# Antibody variants against a DNA ligase BRCT domain

The target is the BRCT domain of DNA ligase from Synechococcus sp.

Target sequence: AVSQVLAGKKFVITGTLPTLSRQQAKAWIESRGGKVTASVSRQTDYVVVGSDPGSKLKQAQALGIPLLSEAELLALDPK

Starting antibody Fv, numbered sequentially along each chain: VH: EVQLVESGGGLVQPGGSLRLSCAASGFLLKLFTMNWVRQAPGKGLEWVGQIRAEVYGSTTHYAESVKGRFTISRDDSKNSLYLQMNSLKTEDTAVYYCARMLIALGVAFDYWGQGTTVTVSS VL: DIVMTQTPLSLSVTPGQPASISCKSSQSVVNRRGDTYLNWVLQKPGQSPQRLIYEVSNRASGVPDRFSGSGSGTDFTLKISRVEAEDVGVYYCMQALDLVTFGQGTKLEIK

Computed backbone of the complex, before any changes:
Amino acid sequence: AVSQVLAGKKFVITGTLPTLSRQQAKAWIESRGGKVTASVSRQTDYVVVGSDPGSKLKQAQALGIPLLSEAELLALDPK
Amino acid sequence: EVQLVESGGGLVQPGGSLRLSCAASGFLLKLFTMNWVRQAPGKGLEWVGQIRAEVYGSTTHYAESVKGRFTISRDDSKNSLYLQMNSLKTEDTAVYYCARMLIALGVAFDYWGQGTTVTVSS
Amino acid sequence: DIVMTQTPLSLSVTPGQPASISCKSSQSVVNRRGDTYLNWVLQKPGQSPQRLIYEVSNRASGVPDRFSGSGSGTDFTLKISRVEAEDVGVYYCMQALDLVTFGQGTKLEIK
Repeated sequence: AVSQVLAGKKFVITGTLPTLSRQQAKAWIESRGGKVTASVSRQTDYVVVGSDPGSKLKQAQALGIPLLSEAELLALDPK
Repeated sequence: EVQLVESGGGLVQPGGSLRLSCAASGFLLKLFTMNWVRQAPGKGLEWVGQIRAEVYGSTTHYAESVKGRFTISRDDSKNSLYLQMNSLKTEDTAVYYCARMLIALGVAFDYWGQGTTVTVSS
Repeated sequence: DIVMTQTPLSLSVTPGQPASISCKSSQSVVNRRGDTYLNWVLQKPGQSPQRLIYEVSNRASGVPDRFSGSGSGTDFTLKISRVEAEDVGVYYCMQALDLVTFGQGTKLEIK
């Protein structure tokens, strides 16, 4: 693991990210201790939102889950 | 590298207006919630307001002390943040900072500009 | 508004000695999912503020491990295990649950 800065945090990714593939974003999160899940739930900490997001964006909004752009995600560990 | 550079400060009389700018480099402003924070001479930090990231609809929010007098806006083509200050009072005298907010991990300010000084005096 | 109250407002510390700063909020700064929106900010003399501690206890990049944060609910503490000359400045706690408010600041000086 690169770090543990995201330890204990659960992420969902939706839509197309501007620079990272879904697999790359998943790997980036997991190497820093985070977990990526397929479904939005009350236990989801953040939803990473790209272009053309599907139903997961609306689900996150309904549950009050914070939304991150790819840039905001990467800023969580700037090194 | 991330940089934030404020400008537009100066001397202005009570009741006057002034527009501050914050030029950003190294990131797109619209992708982050951006804030203005001020510090009166010899005093502590006071939050002024914010414009939220595009994913949150770019809504603006203000401290009660400036509501109705100050307006925050963003020009995406210039990657610049603005603070329009109207009906200025001597109490608005301060160094004004723009700061980038990191929404996750406890909602903290990860980068600050150098500040620009506003003096409201007769 | 959530009011943040810091004590003490001023500290004068002999180098190598510990320092402790208390921050109390007028309301809980914990959201319904258990996230605690409490941060510490340092402003060194003549400089812009900088991030020190986020989410109660996590050190920002480059912050030495002699800095530690703790607390829960409404009561929070920043500790410096051994104060060094570079630690002088004003320390602010900050809540971000309901917009943003800062404590009054605690000025740390070397004796």

None of these antibodies has been made or tested; all structures and binding effects are predictions.

## 1. What does proline do at heavy-chain position 105?

Heavy-chain L105->P makes the modelled interaction much weaker. In CDR-H3, the leucine rests against target L76 while its backbone hydrogen-bonds to target Y46. With proline, the antibody cannot be placed reliably. Proline restricts the backbone and lacks an amide hydrogen, so it may disrupt both contacts.

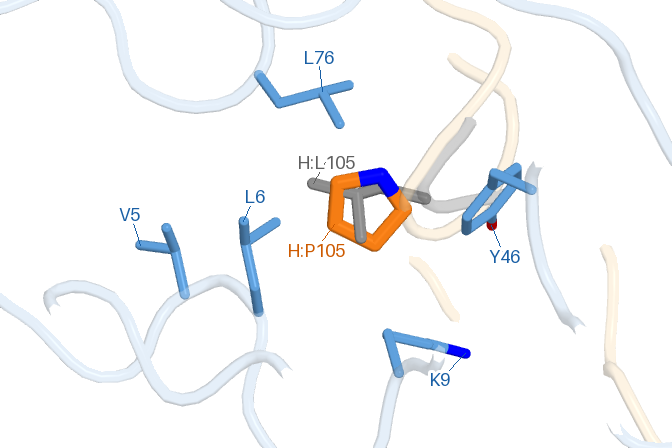
Heavy-chain L105->P, with the old side chain in gray, the new one in orange, and target V5, L6, K9, Y46 and L76 in blue. Only one of the repeated predictions is pictured each time, with dashes for its possible hydrogen bonds; the discussion ignores those that don't recur across predictions.

## 2. How does serine compare with heavy-chain Y56?

Heavy-chain Y56->S is a predicted gain and becomes the running best. The CDR-H2 tyrosine lies against target L67 and hydrogen-bonds to its backbone, whereas serine only grazes it. Elsewhere, light-chain R32 gains a hydrogen bond to the backbone of target L63, and light-chain R33 stops packing against target D45. The smaller residue may let the antibody settle differently.

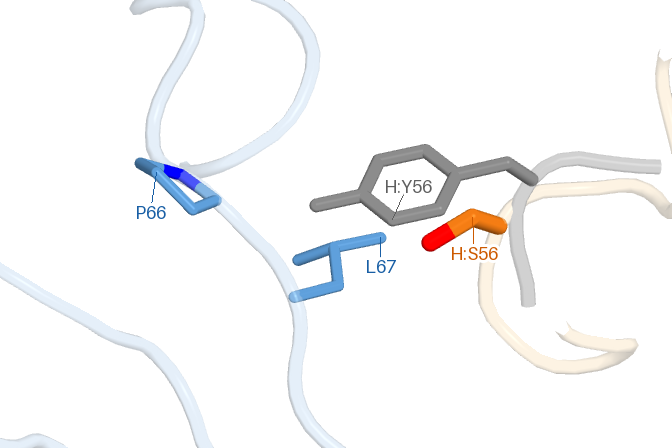
Heavy-chain Y56->S beside target P66 and L67.

## 3. Can valine stand in for heavy-chain F32?

Heavy-chain F32->V is predicted to be very harmful. The CDR-H1 ring covers A71, E72 and A75 on a target helix, and the valine variant has no dependable binding geometry. Valine is hydrophobic too, but probably too short to span this patch.

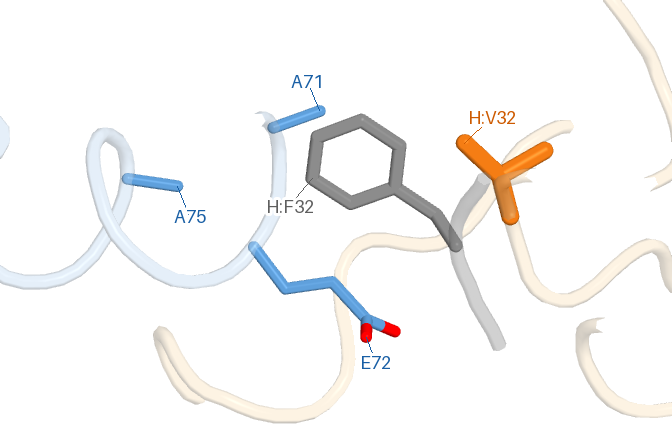
Heavy-chain F32->V with target A71, E72 and A75.

## 4. What about leucine there, with a light-chain alanine?

Heavy-chain F32->L / light-chain D35->A brings a large predicted loss, and the complex becomes uncertain. The pair removes the ring from the target helix, along with a CDR-L1 aspartate that forms a salt bridge with target K9 but sits near the like-charged target D45. The two effects cannot be separated here.

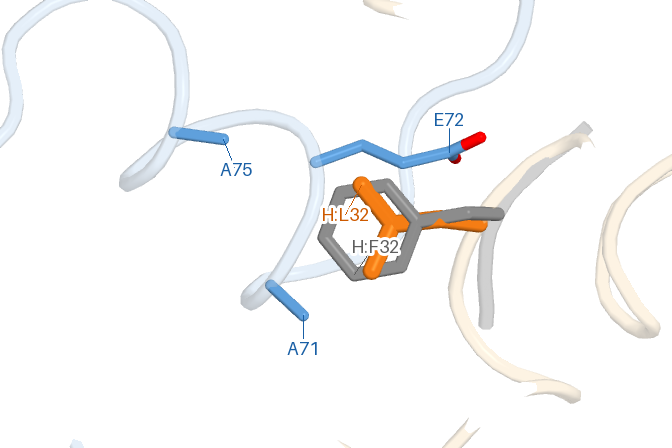
Heavy-chain F32->L with target A71, E72 and A75.

## 5. What if light-chain R33 reverses its charge?

With light-chain R33->D, the modelled interaction gets far weaker. The arginine brushes target loop residues R42, T44, D45 and G64 through P66; aspartate retains only a faint contact with R42. Light-chain R32 also loses its bond to target L63. An extra negative charge near target D45 may be unwelcome.

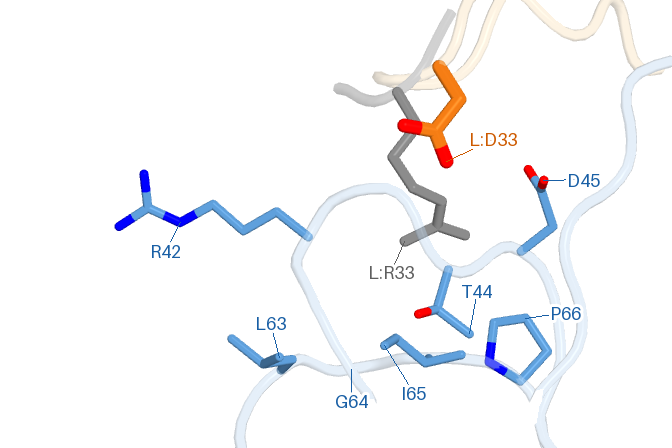
Light-chain R33->D among target loop residues including R42, D45 and L63.

## 6. How does a neutral residue fare at that spot?

Light-chain R33->S is predicted to be harmful, though less so than aspartate. In place of arginine's glancing contacts, serine packs against and hydrogen-bonds to target D45, and its backbone bonds to target K9. These additions do not explain a loss, but the bond from light-chain R32 to target L63 disappears again, which may contribute.

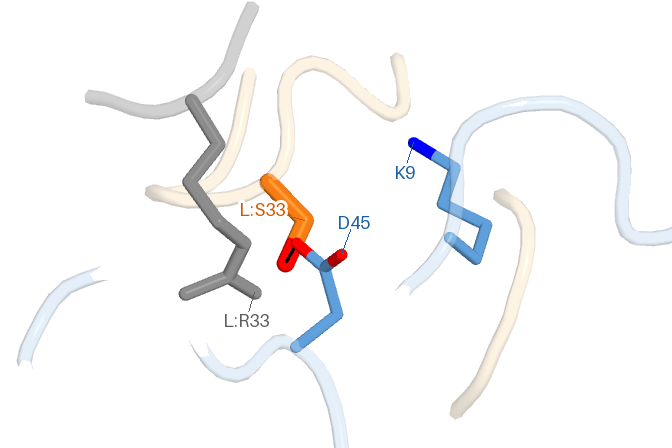
Light-chain R33->S near target K9 and D45, with the old binder overlaid on the new pose.

## 7. What does a hydroxyl do to heavy-chain F32?

Heavy-chain F32->Y produces a large predicted loss. Tyrosine stays against target A71 and E72 and adds a hydrogen bond to the A71 backbone, but gives up target A75. Accommodating the hydroxyl may pull the ring out of its close fit along the helix.

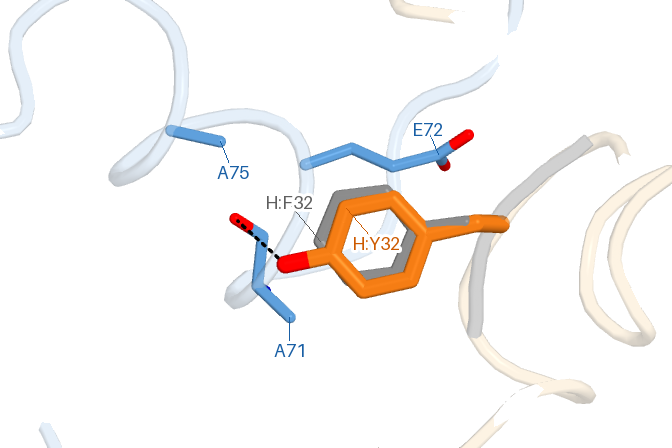
Heavy-chain F32->Y beside target A71, E72 and A75.

## 8. What happens when heavy-chain R100 is shortened?

Heavy-chain R100->S greatly weakens the modelled interaction. This CDR-H3 arginine only skims target A75, yet serine leaves the antibody without a reliable placement. Direct contacts do not account for that; the arginine might support the loop's shape.

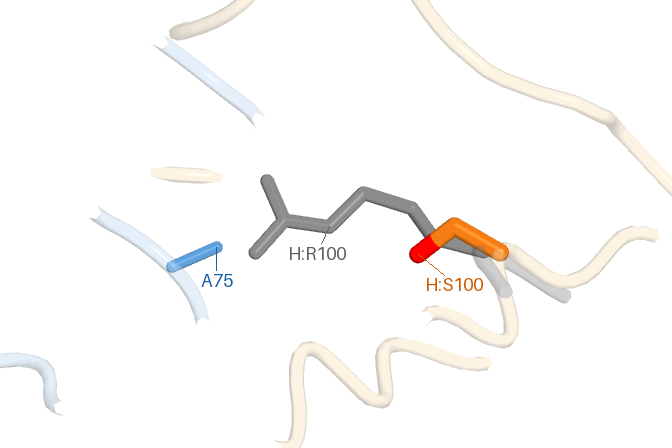
Heavy-chain R100->S near target A75, with the variant overlaid on the earlier design's pose.

## 9. How do a new ring and a new acid combine?

Heavy-chain V55->Y / light-chain R32->D is predicted to be very harmful. The CDR-H2 valine nestles against target V49, L67 and S69. Tyrosine keeps only L67 of these, reaches target E72, and hydrogen-bonds to E72 and the L67 backbone. Meanwhile, the light-chain aspartate loses arginine's bond to target L63 and finds no lasting partner. Either change could be responsible.

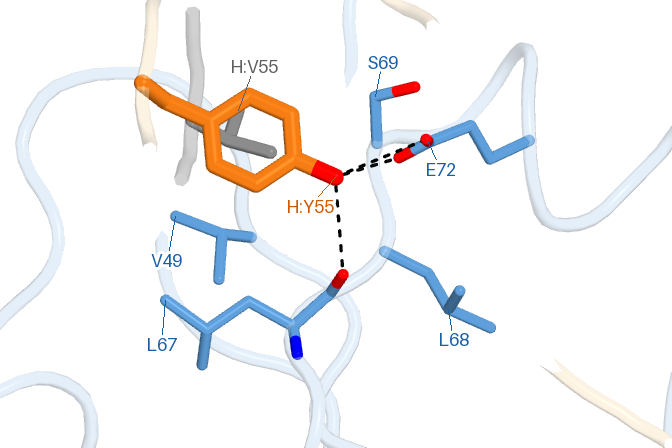
Heavy-chain V55->Y with target V49, L67, L68, S69 and E72.

## 10. What if heavy-chain L102 becomes glycine?

A large predicted loss follows heavy-chain L102->G. Leucine contacts A75 and L76 on the target helix, while the glycine variant has no convincing docked arrangement. Removing hydrophobic surface and loosening CDR-H3 could both matter.

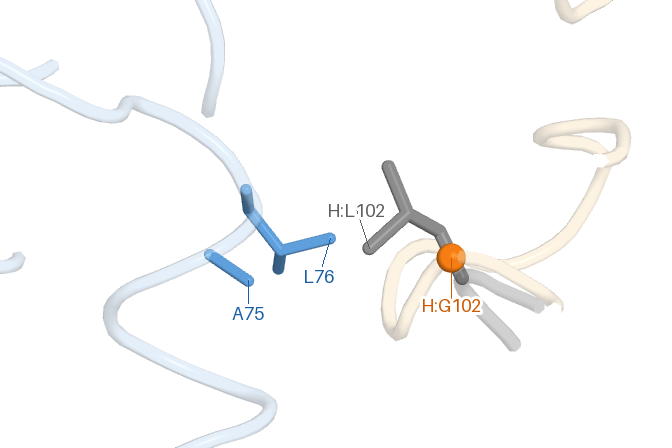
Heavy-chain L102->G near target A75 and L76, with the variant overlaid on the earlier design's pose.

## 11. What does methionine do in the light-chain framework?

Light-chain Y54->M makes the modelled interaction weaker. Tyrosine just reaches target V5, and methionine makes no persistent target contact. So faint a contact explains little, though the ring may also brace nearby antibody loops.

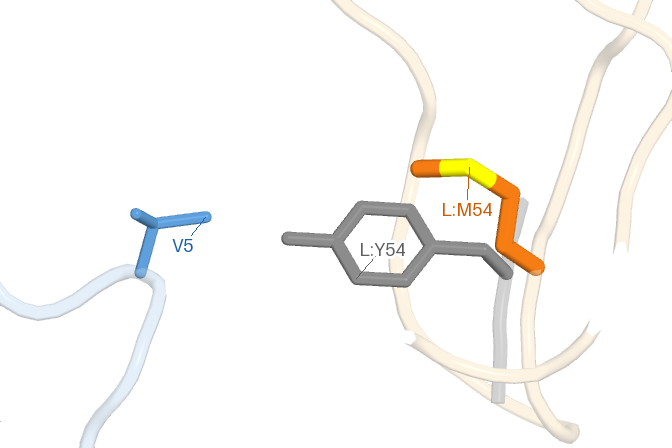
Light-chain Y54->M beside target V5.

## 12. How does tryptophan compare with heavy-chain L31?

Heavy-chain L31->W is predicted to be helpful and joins Y56->S in the running best. This CDR-H1 position keeps its backbone hydrogen bond to target S69 and its contact with target A71, and now packs against S69 too. Heavy-chain I103 also picks up target E72. The broad ring plausibly covers more surface at the start of the helix.

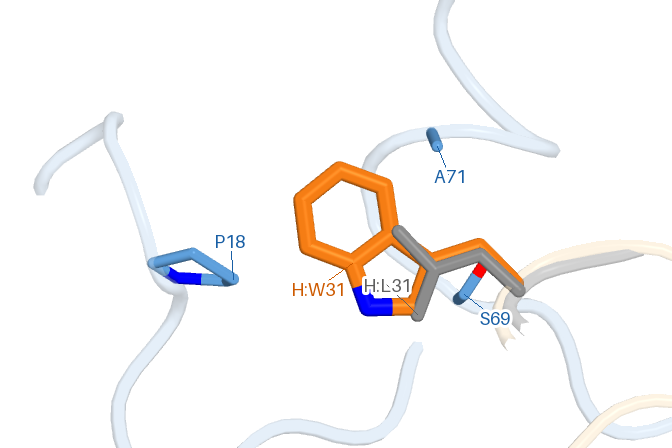
Heavy-chain L31->W with target P18, S69 and A71.

## 13. What does a charge do at heavy-chain position 103?

The modelled interaction gets much weaker with heavy-chain I103->D. Isoleucine sits against target L68 and E72, and aspartate holds neither, probably because a carboxylate suits neither a hydrophobic neighbor nor an acidic one. Farther away, heavy-chain L105 loses target L6 and light-chain E55 loses its salt bridge to target K9, although light-chain D35 no longer crowds the charge of target D45.

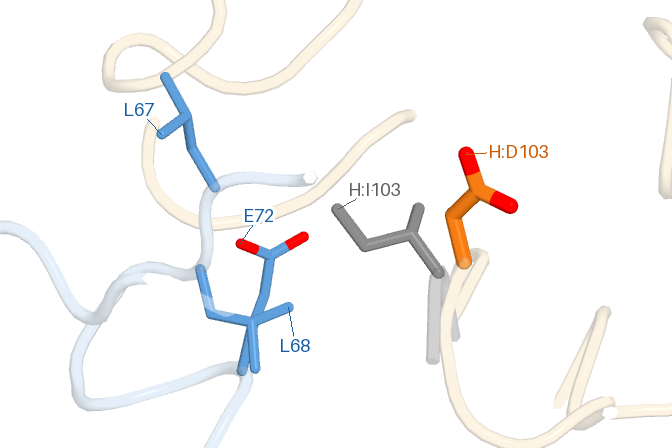
Heavy-chain I103->D with target L67, L68 and E72.

## 14. Can an amide replace the ring of heavy-chain F32?

Heavy-chain F32->N is predicted to do great harm. Where phenylalanine lies across target A71, E72 and A75, asparagine yields no trustworthy complex. A small polar group seems a poor substitute for a flat, nonpolar face.

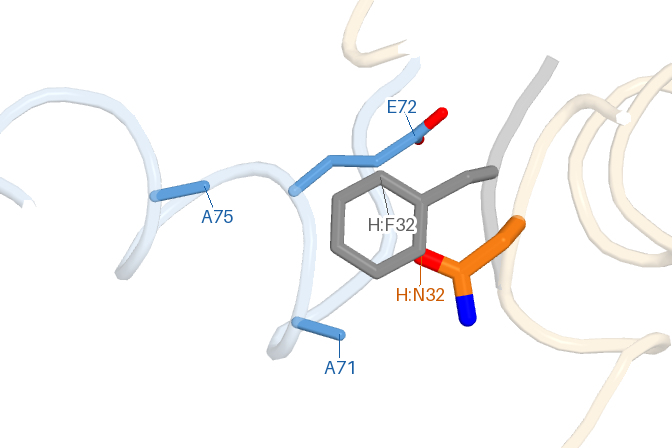
Heavy-chain F32->N beside target A71, E72 and A75.

## 15. Can an amide replace the acid of light-chain D35?

Light-chain D35->N strengthens the modelled interaction and is carried into the running best. Aspartate forms a salt bridge with target K9 at the price of sitting near target D45; asparagine hydrogen-bonds to both. This likely relieves repulsion while preserving a polar link. Nearby, light-chain R32 gains contact with target R42, and light-chain R33 settles against target Q43 and bonds to its backbone.

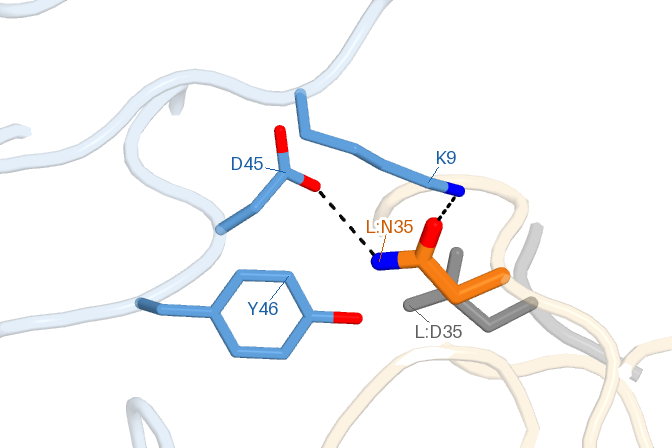
Light-chain D35->N with target K9, D45 and Y46.

## 16. How do aspartate and glycine combine in the heavy chain?

Heavy-chain W31->D / V107->G gives a predicted gain, and both changes enter the running best. Aspartate keeps the backbone bond to target S69 and the contact with target A71, but not tryptophan's packing against S69. Position 107, in CDR-H3, has no stable target contact before or after.

Elsewhere, heavy-chain V55 gains target L67, and light-chain R33 gains target R42 and a bond to the backbone of target T44. Heavy-chain L102 lets go of target A75, and heavy-chain L105 of target L6 and K9. The interface appears to readjust, and neither change can be credited alone.

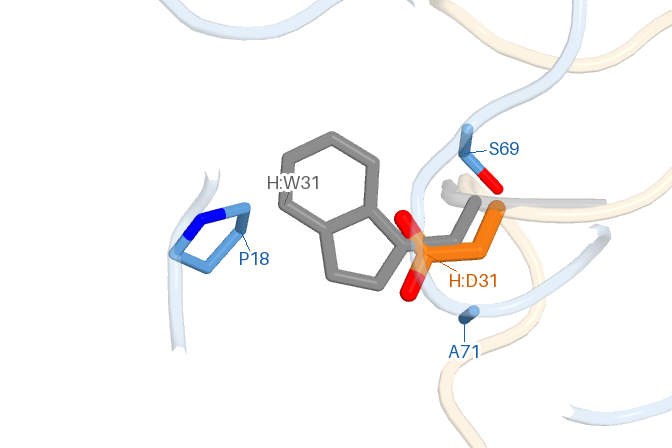
Heavy-chain W31->D with target P18, S69 and A71.

## The best design overall

The best design carries heavy-chain L31->D / Y56->S / V107->G and light-chain D35->N. Its modelled interaction is much stronger than the starting antibody's, and its interface is predicted with confidence.

Final sequence: VH: EVQLVESGGGLVQPGGSLRLSCAASGFLLKDFTMNWVRQAPGKGLEWVGQIRAEVSGSTTHYAESVKGRFTISRDDSKNSLYLQMNSLKTEDTAVYYCARMLIALGGAFDYWGQGTTVTVSS VL: DIVMTQTPLSLSVTPGQPASISCKSSQSVVNRRGNTYLNWVLQKPGQSPQRLIYEVSNRASGVPDRFSGSGSGTDFTLKISRVEAEDVGVYYCMQALDLVTFGQGTKLEIK

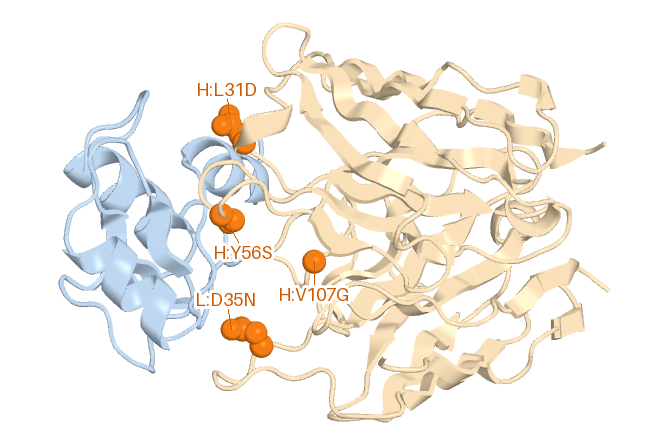
The whole final complex, with the target in pale blue, the binder in pale orange, and side chains that differ from the start as orange spheres.

## What this target wants from a binder

The predictions favor hydrophobic cover for the target helix from A71 to L76 and the surface beside it. Heavy-chain F32 lies on the helix, heavy-chain L102, I103, A104 and L105 together cover target Y46, L68 and L76, and heavy-chain V55 meets target V49 and L67 through S69. Small serine is preferred to tyrosine at heavy-chain position 56. Heavy-chain position 31 accommodates very different side chains, perhaps because its hydrogen bond uses the backbone.

On the polar side, the predictions favor a neutral amide at light-chain position 35, between target K9 and D45, and arginine at light-chain position 33, along the target loops. Light-chain E55 supplies a salt bridge to target K9.

They argue against replacing heavy-chain F32, even with tyrosine, and against glycine, aspartate and proline at heavy-chain positions 102, 103 and 105, respectively. An acid at light-chain position 33 is also strongly disfavored. Heavy-chain R100 and light-chain Y54 look worth keeping, even though they make little direct contact with the target.